Target, the small subunit of acetolactate synthase isozyme II (AHAS-II): MQRYDLTLKAEKRPETLERILRVVRHRGFEVLTLNAQNCGNQFEITLSVQSERAIELLTYQLSKLIDVTVIE

Starting antibody Fv, numbered sequentially along each chain: VH: QVQLVQSGAEVKKPGASVKVSCKASGYTFTFAYYNWMRQAPGQGLEWMGWIYPAKGVTKYADKFQGRVTFTLDTSISTAYMELSRLRSDDTAVYYCARRTLSSSYFDYWGQGTLVTVSS VL: DVVMTQSPLSLPVTLGQPASISCRSSQSLNEFILKQKFHWYLQKPGQSPQLLIYKVSNRASGVPDRFSGSGSGTDFTLKISRVEAEDVGVYYCMQSLNFRRTFGQGTKLEIK

A model of the two together, with the target as the first chain:
Amino acid sequence: MQRYDLTLKAEKRPETLERILRVVRHRGFEVLTLNAQNCGNQFEITLSVQSERAIELLTYQLSKLIDVTVIE
Amino acid sequence: QVQLVQSGAEVKKPGASVKVSCKASGYTFTFAYYNWMRQAPGQGLEWMGWIYPAKGVTKYADKFQGRVTFTLDTSISTAYMELSRLRSDDTAVYYCARRTLSSSYFDYWGQGTLVTVSS
Amino acid sequence: DVVMTQSPLSLPVTLGQPASISCRSSQSLNEFILKQKFHWYLQKPGQSPQLLIYKVSNRASGVPDRFSGSGSGTDFTLKISRVEAEDVGVYYCMQSLNFRRTFGQGTKLEIK
């Protein structure tokens, strides 16, 4: 079981946060903490997740979301 | 085997531009950010910015905004840094380095490219 | 921009003795966030920089356990329990907050 901390910037749309969290769940990652803040026209999202799966399974799928512009 | 290979040394006159390449191998090119740093002779490391191939997004350090441009050629897994309006104090070794999507540190660095700007 | 201030800038050390390098961040941030975004690099003579310690205290692959990192708040420390000849080089701290990076000035470790 490994814990990962991710920071994302995403375009601000009504469904953006839900879409991100749906990917996290679908990839088999458990959300430990979530913080989302408005920063101008974007969300800044901080996630702590855990899984026995490789983080690349999650970050690759998050990178494909049209609303997500950067991940770290 | 992850590897970043940079283009060779360059000698330029003030006012010219230089374009340094960084060819990635051993992993999927778009699953990383490519950061650029420079190091003037006898000086410390200075971050210039990054490019994210998957989205085409760039970030430039304020000092270099307007003079530096990062570009890509994904067909050959290569990132480029172009610095324009060169001055003698741009003489430095330029490095590319990668980070993965889940990290904020640089795990692999290129070998460096010496750029000399002299009149 | 976040300024990273290292001390000392020059560190002559006798072989087998301990060494300690400090790095201070100009920005006071939530300790949890800063711990995720603080790293150390070593640049040996004639080489590219290499990752030494990430996220304050995690040693990179192949880094001997005589290297350790610690810190909280704005103050971070790299320690070498027993300096060896291969440890010569310049040590840099780096912050990685808000998708930006700033390096410290570097600390040159030399064998005296």
């Amino acid at each position: 079981m490994q814990r990962y901390d991710l920071t994302l910037k995403a375009e601000k749309r009504p469904e953006t946060l839900e879409r991100i969290l749906r990917v996290v769940r679908h990839r088999g990652f458990e959300v430990l903490t979530l913080n989302a803040q408005n920063c101008g026209n974007q969300f800044e999202i901080t996630l702590s997740v855990q899984s026995e799966r490789a983080i690349e399974l999650l970050t690759y799928q998050l990178s494909k979301l049209i609303d997500v512009t950067v991940i770290e | 085997q992850v590897q970043l290979v940079q283009s060779g040394a360059e000698v330029k006159k003030p006012g010219a531009s230089v374009k340094v390449s960084c060819k990635a191998s051993g992993y999927t090119f778009t699953f990383a950010y490519y950061n650029w740093m420079r190091q003037a002779p006898g000086q410390g490391l200075e971050w210039m910015g990054w490019i994210y191939p998957a989205k085409g997004v760039t970030k430039y350090a304020d000092k270099f905004q307007g003079r530096v441009t990062f570009t890509l050629d994904t067909s050959i897994s290569t990132a480029y840094m172009e610095l324009s309006r060169l001055r003698s104090d741009d003489t430095a070794v330029y490095y590319c380095a990668r980070r993965t999507l889940s990290s904020s540190y640089f795990d692999y660095w290129g070998q460096g490219t010496l750029v000399t700007v002299s009149s | 921009d976040v300024v990273m201030t290292q001390s000392p800038l020059s560190l002559p050390v006798t072989l087998g003795q301990p060494a300690s390098i400090s790095c201070r961040s100009s920005q006071s941030l939530n300790e949890f966030i800063l711990k995720q975004k603080f790293h150390w690099y070593l640049q040996k003579p004639g080489q590219s920089p290499q990752l030494l310690i990430y996220k304050v205290s995690n040693r990179a692959s192949g880094v001997p356990d005589r290297f350790s990192g610690s810190g909280s708040g704005t103050d971070f420390t790299l320690k070498i329990s027993r300096v060896e000849a291969e440890d010569v080089g310049v040590y840099y701290c780096m912050q990685s907050l808000n998708f930006r990076r700033t390096f410290g000035q570097g600390t040159k470790l030399e064998i005296k």

All structures and effects on binding described here are computed, not measured, and reflect how a structure prediction model judges the interface.

## Variant 1: two VL loops

The first substitutions are VL p.Ile33Leu/p.Gln36Arg/p.Arg101Gln. In the starting design, our first parent, Ile33 has no stable target contact, Gln36 grazes target Asp5, and Arg101 forms a salt bridge with target Glu72. The set is predicted to weaken binding greatly, and the parent stays. The model cannot place this variant reliably, so neither the removed salt bridge nor any other single change can be blamed.

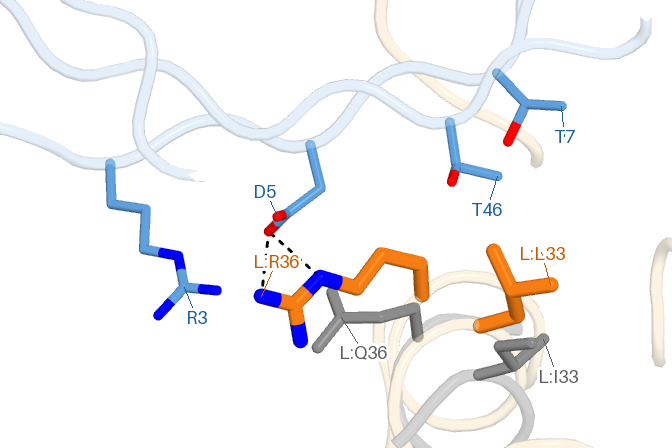
VL p.Ile33Leu/p.Gln36Arg near target Arg3, Asp5, Thr7 and Thr46, with old side chains gray, new ones orange and target residues blue. These views use one predicted model apiece and draw its polar contacts as dashes; only those that persist from model to model count as bonds in the text.

## Variant 2: CDR-H2 and CDR-L3

In VH p.Tyr52Gln/VL p.Ser96Leu/VL p.Phe99Asn, the most engaged of the old residues is Phe99, which lies against target Thr7, Lys9 and Val70 through Glu72. Tyr52 skims target Ser63 and Thr69 through Ile71, and Ser96 just reaches Glu72. The variant comes out behind in the prediction. Leu96 packs against Glu72, but Asn99 keeps only Val70, and contacts shift across VH. Losing the broad aromatic surface may contribute.

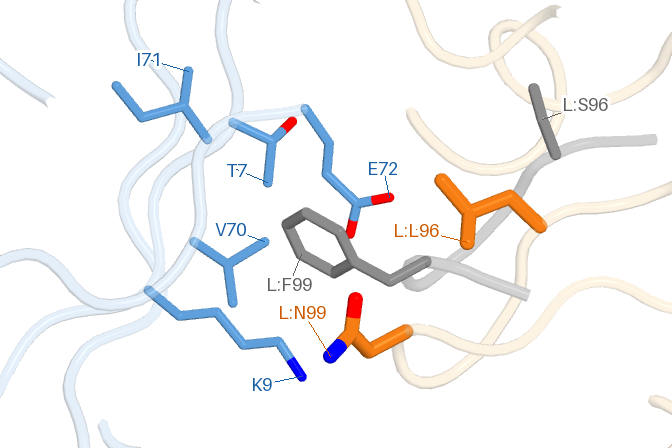
VL p.Ser96Leu/p.Phe99Asn with target Thr7, Lys9 and Val70 through Glu72.

## Variant 3: VH position 103

VH p.Ser103Thr adds a methyl group to a residue that brushes target Glu72. It is predicted to be tolerated, without gain, and is not kept. Threonine makes the same glancing contact, so the methyl probably finds little to pack against.

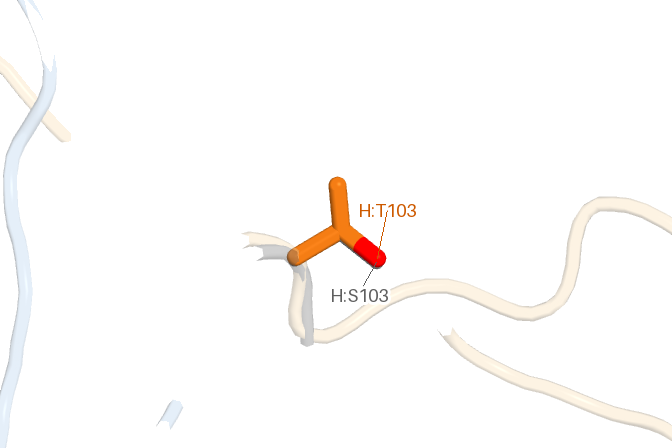
VH p.Ser103Thr, with no target residue near enough to draw.

## Variant 4: VH position 102

VH p.Ser102Trp replaces a small side chain resting on Ile55, in a target helix. This is predicted to weaken binding. Tryptophan reaches both Ile55 and Glu56, but neighbouring VH Leu101 loses its packing against target Thr59. The bulky ring probably disturbs how the loop sits on the helix.

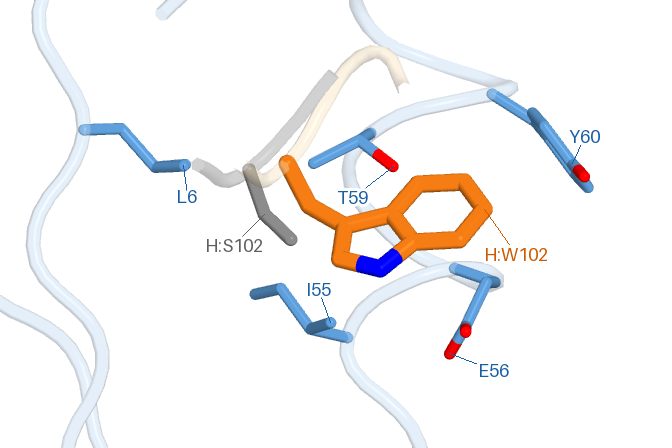
VH p.Ser102Trp with target Ile55, Glu56, Thr59 and Tyr60.

## Variant 5: VL position 99

VL p.Phe99Lys changes only the ring that covers target Thr7, Lys9 and Val70 through Glu72. The substitution is predicted to be damaging. Lysine retains Val70 and gains a salt bridge to target Glu44, but gives up the remaining packing. An ion pair on a flexible side chain apparently cannot make up for that coverage of the target's strands.

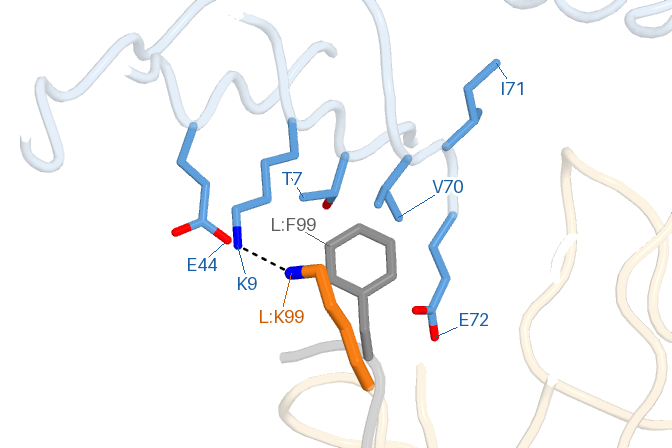
VL p.Phe99Lys with target Thr7, Lys9, Glu44 and Val70 through Glu72.

## Variant 6: both CDR3 loops

VH p.Ser103Arg/VH p.Ser104Arg/VL p.Phe99Asn alters the surroundings of target Glu72, which Ser103 grazes and both Ser104 and Phe99 pack against. The variant comes out level in the prediction and is not kept.

Arg103 finds no lasting partner. Arg104 packs and forms a salt bridge with Glu72 while hydrogen bonding to target Thr7, and Asn99 hydrogen bonds to target Lys9 and Glu72. This polar network plausibly offsets the missing ring. Notice that the same asparagine makes different contacts in variant 2, where its neighbours differ.

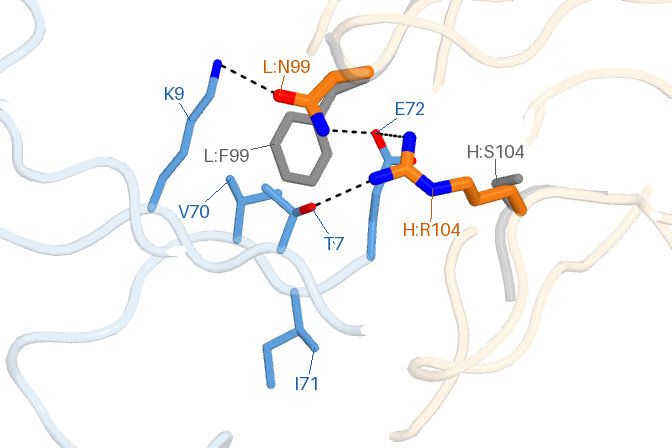
VH p.Ser104Arg/VL p.Phe99Asn with target Thr7, Lys9 and Val70 through Glu72.

## Variant 7: CDR-H1 and CDR-H2

Next is VH p.Phe31Leu/p.Lys55Gln/p.Val57Ile. Phe31 packs against target Tyr60, Lys55 hydrogen bonds to the backbone of target Ser63, Leu65 and Val68, and Val57 lightly meets Thr69 and Val70. The set is predicted to be severely damaging, and no dependable complex emerges. Lysine's charged amine suits backbone carbonyls exposed at a helix end, so its loss is a reasonable suspect, though not tested alone.

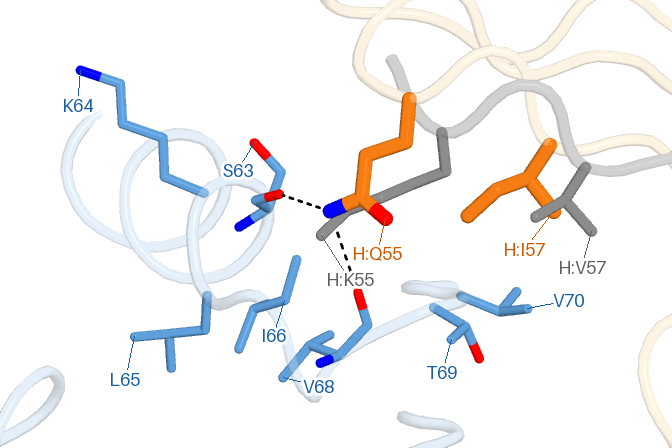
VH p.Lys55Gln/p.Val57Ile beside target Ser63 through Ile66 and Val68 through Val70.

## Variant 8: VH position 104

VH p.Ser104Gly removes a side chain that sits against target Glu72. The variant comes out far behind in the prediction, with its position on the target uncertain. Glycine may cost both the contact and the shape of CDR-H3, since it frees the backbone in a way that serine and the arginine of variant 6 do not.

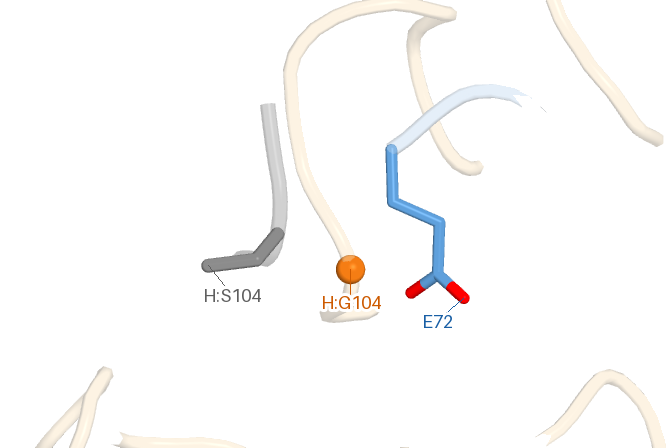
VH p.Ser104Gly next to target Glu72.

## Variant 9: CDR-H3, CDR-L1 and CDR-L3

VH p.Leu101His/VL p.Gln36Leu/VL p.Arg101Trp replaces a leucine packed against target Thr59, a glutamine skimming Asp5 and the arginine paired with Glu72. Together these are predicted to weaken binding sharply. There is no trustworthy pose to inspect. Polar histidine may suit the helix face poorly, or tryptophan may crowd the interface, but the effects cannot be separated.

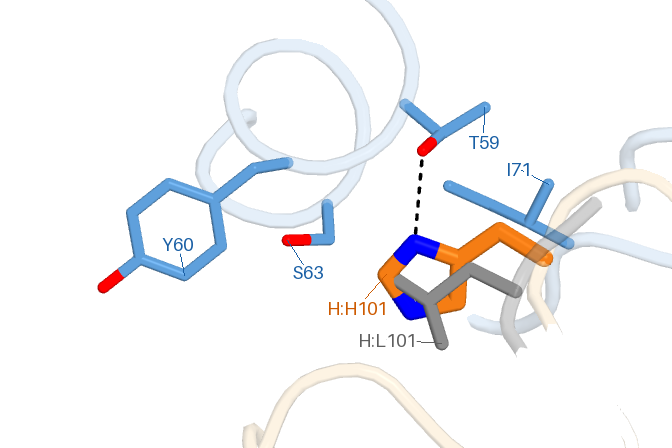
VH p.Leu101His with target Thr59, Tyr60, Ser63 and Ile71.

## Variant 10: both CDR1 loops

In VH p.Phe31Tyr/VL p.Asn30Pro/VL p.Leu34Ile, only Phe31 starts with a steady partner, target Tyr60. The combination is predicted to be tolerated but no better, so the parent stays. Tyr31 preserves the packing, Pro30 and Ile34 remain unengaged, and VL Lys37 gains a hydrogen bond to target Thr7. An added hydrogen bond evidently need not improve the whole.

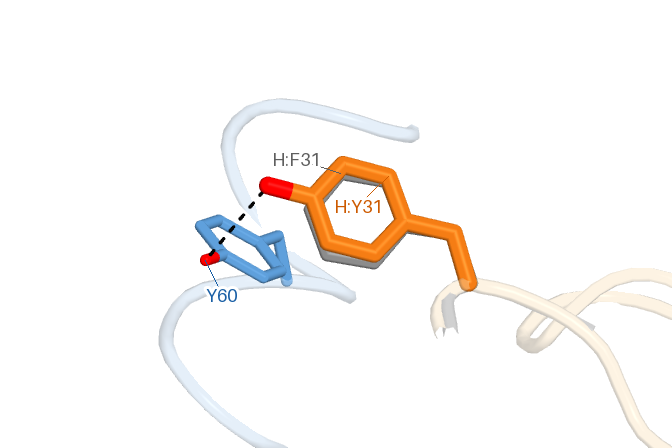
VH p.Phe31Tyr beside target Tyr60.

## Variant 11: VH position 50

VH p.Trp50Tyr exchanges the aromatic residue lying on target Val70 for another. This is predicted to be highly damaging, and the model no longer settles on a binding mode. The larger indole probably fills space against Val70, or supports nearby loops, in a way that tyrosine cannot.

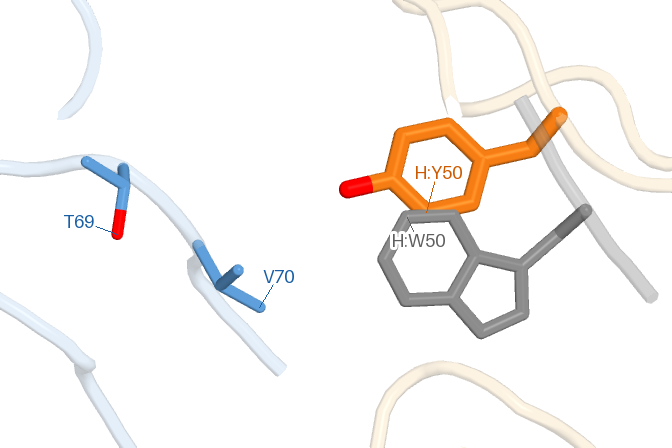
VH p.Trp50Tyr with target Thr69 and Val70.

## Variant 12: CDR-H2 and CDR-H3

VH p.Tyr52His/p.Lys55Met/p.Leu101Ile affects the light contacts of Tyr52 around target Ser63 and Val70, the bonds from Lys55 to the target backbone, and the packing of Leu101 against target Thr59. The variant falls far behind in the prediction and cannot be placed with confidence. Methionine has roughly lysine's reach but no side-chain hydrogen bond donor. As in variant 7, Lys55 is implicated without being isolated.

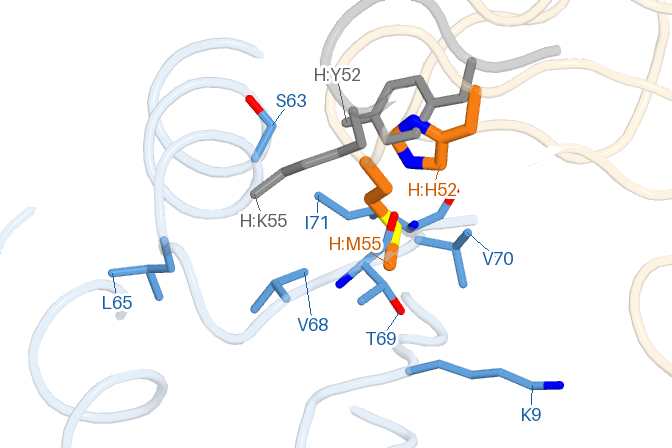
VH p.Tyr52His/p.Lys55Met laid onto the parent's pose, near target Ser63, Leu65 and Val68 through Ile71.

## Variant 13: VH position 31

VH p.Phe31Tyr, now alone, adds a hydroxyl to the ring that meets target Tyr60. It is predicted to strengthen binding, and this variant becomes the parent. Tyr31 still packs against Tyr60 with no new hydrogen bond apparent, so the contacts do not explain the gain. The accompanying VL substitutions may have masked it in variant 10.

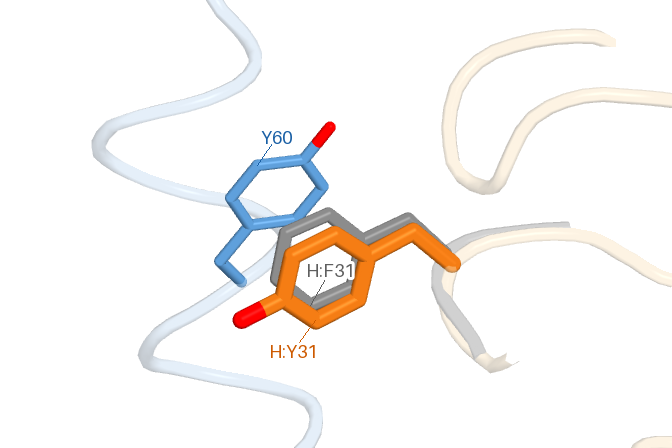
VH p.Phe31Tyr with target Tyr60.

## Variant 14: CDR-H2, CDR-L1 and CDR-L3

The new parent receives VH p.Val57Leu/VL p.Phe32Tyr/VL p.Arg101Tyr. Val57 only grazes target Thr69 and Val70, Phe32 brushes Asp5, and Arg101 forms its salt bridge with Glu72. The set is predicted to be advantageous, and all three substitutions join VH Tyr31 in the parent.

Leu57 packs against Thr69, while Tyr32 both packs against Asp5 and hydrogen bonds to it. VL Gln36 loses a hydrogen bond to Asp5, and VL Lys37 gains one to target Thr7. Tyr101 scarcely reaches Glu72, so that salt bridge is dispensable here. A closer fit along the strands is a likely reason, although no single substitution can take the credit.

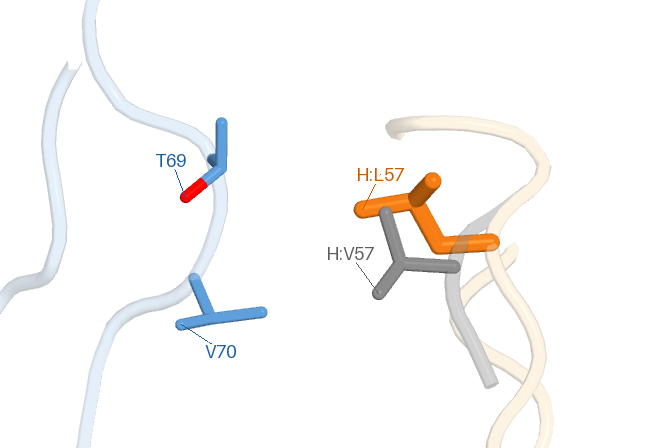
VH p.Val57Leu with target Thr69 and Val70.

## Variant 15: CDR-H2 and CDR-L1

VH p.Ala54Val/VL p.Asn30Pro/VL p.Gln36Arg changes peripheral residues: Ala54 and Asn30 lack steady contacts, and Gln36 skims target Asp5. The prediction puts it level with the parent, which stays. Val54 packs against target Tyr60 and Lys64, Arg36 against Asp5, and VH Tyr52 moves from Val70 to Ser63. However, VH Arg99 loses its salt bridge to target Glu72, and VH Leu101 leaves Tyr60. Gains and losses seem to cancel.

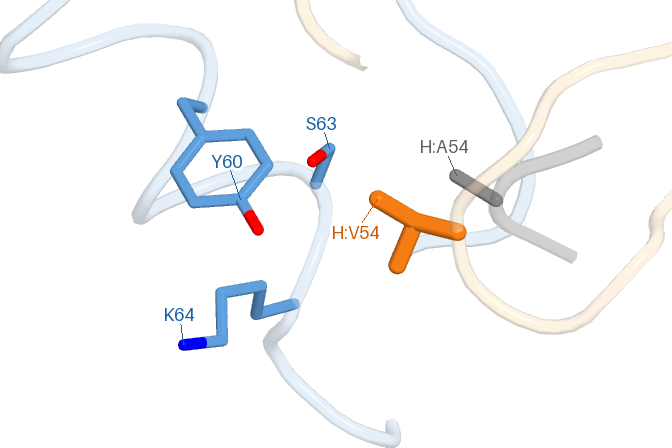
VH p.Ala54Val with target Tyr60, Ser63 and Lys64.

## Variant 16: three tyrosines

VH p.Tyr31Phe/VL p.Tyr32Phe/VL p.Tyr101Arg restores three starting residues. In the parent, Tyr31 rests on target Tyr60, Tyr32 packs and hydrogen bonds with Asp5, and Tyr101 grazes Glu72. The reversal is predicted to weaken binding greatly. Phe31 keeps Tyr60 and Arg101 regains its salt bridge, but Phe32 loses hold of Asp5, presumably for lack of a hydroxyl. The tyrosines appear to matter as a group, and VH Leu57 alone does not preserve the advantage.

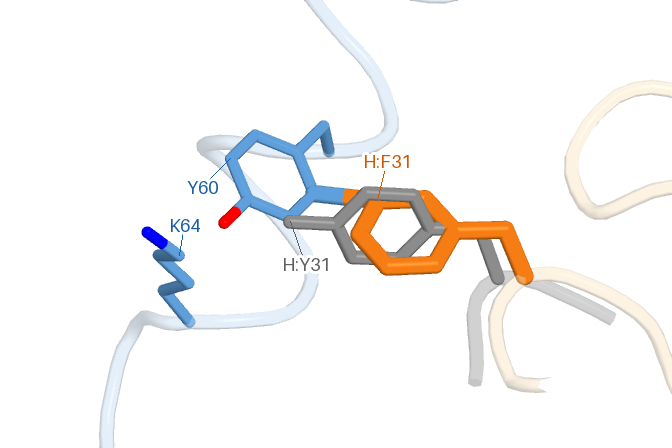
VH p.Tyr31Phe with target Tyr60 and Lys64.

## What this target wants

The best design is variant 14, carrying VH p.Phe31Tyr/p.Val57Leu and VL p.Phe32Tyr/p.Arg101Tyr. It comes out far ahead of the start in the prediction, with a confidently modelled interface.

Its sequence: VH: QVQLVQSGAEVKKPGASVKVSCKASGYTFTYAYYNWMRQAPGQGLEWMGWIYPAKGLTKYADKFQGRVTFTLDTSISTAYMELSRLRSDDTAVYYCARRTLSSSYFDYWGQGTLVTVSS VL: DVVMTQSPLSLPVTLGQPASISCRSSQSLNEYILKQKFHWYLQKPGQSPQLLIYKVSNRASGVPDRFSGSGSGTDFTLKISRVEAEDVGVYYCMQSLNFRYTFGQGTKLEIK

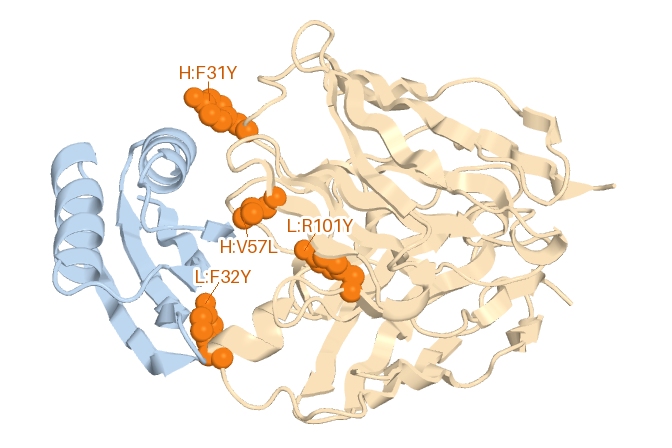
The final complex, with the target pale blue, the binder pale orange and side chains that differ from the start as orange spheres.

The predictions favor a binder that covers the target strand from Thr69 to Glu72. Large nonpolar or aromatic side chains supply the packing: VH Leu57 on Thr69, VH Trp50 and Tyr52 on Val70, and VL Phe99 across Lys9 and Val70 through Glu72. VH Tyr33 and Arg99 hydrogen bond to the backbone of target Ile71. Target Glu72 pairs with the positive charges of VH Arg99 and VL Lys37, with VH Ser104 packed alongside.

Along the target helix, they favor tyrosine at VH 31 against Tyr60, leucine at VH 101 against Thr59 and Tyr60, a small residue at VH 102 against Ile55, and lysine at VH 55 for the backbone at the helix end. In VL, they favor tyrosine at 32, bonding to target Asp5, in combination with tyrosine at 101.

The single substitutions to avoid, by these predictions, are tyrosine at VH 50, tryptophan at VH 102, glycine at VH 104 and lysine at VL 99. Replacing VH Lys55 or Leu101 also looks risky, though that evidence comes only from combined substitutions. New contacts seem to offer little when they displace the ones already holding the helix and strand.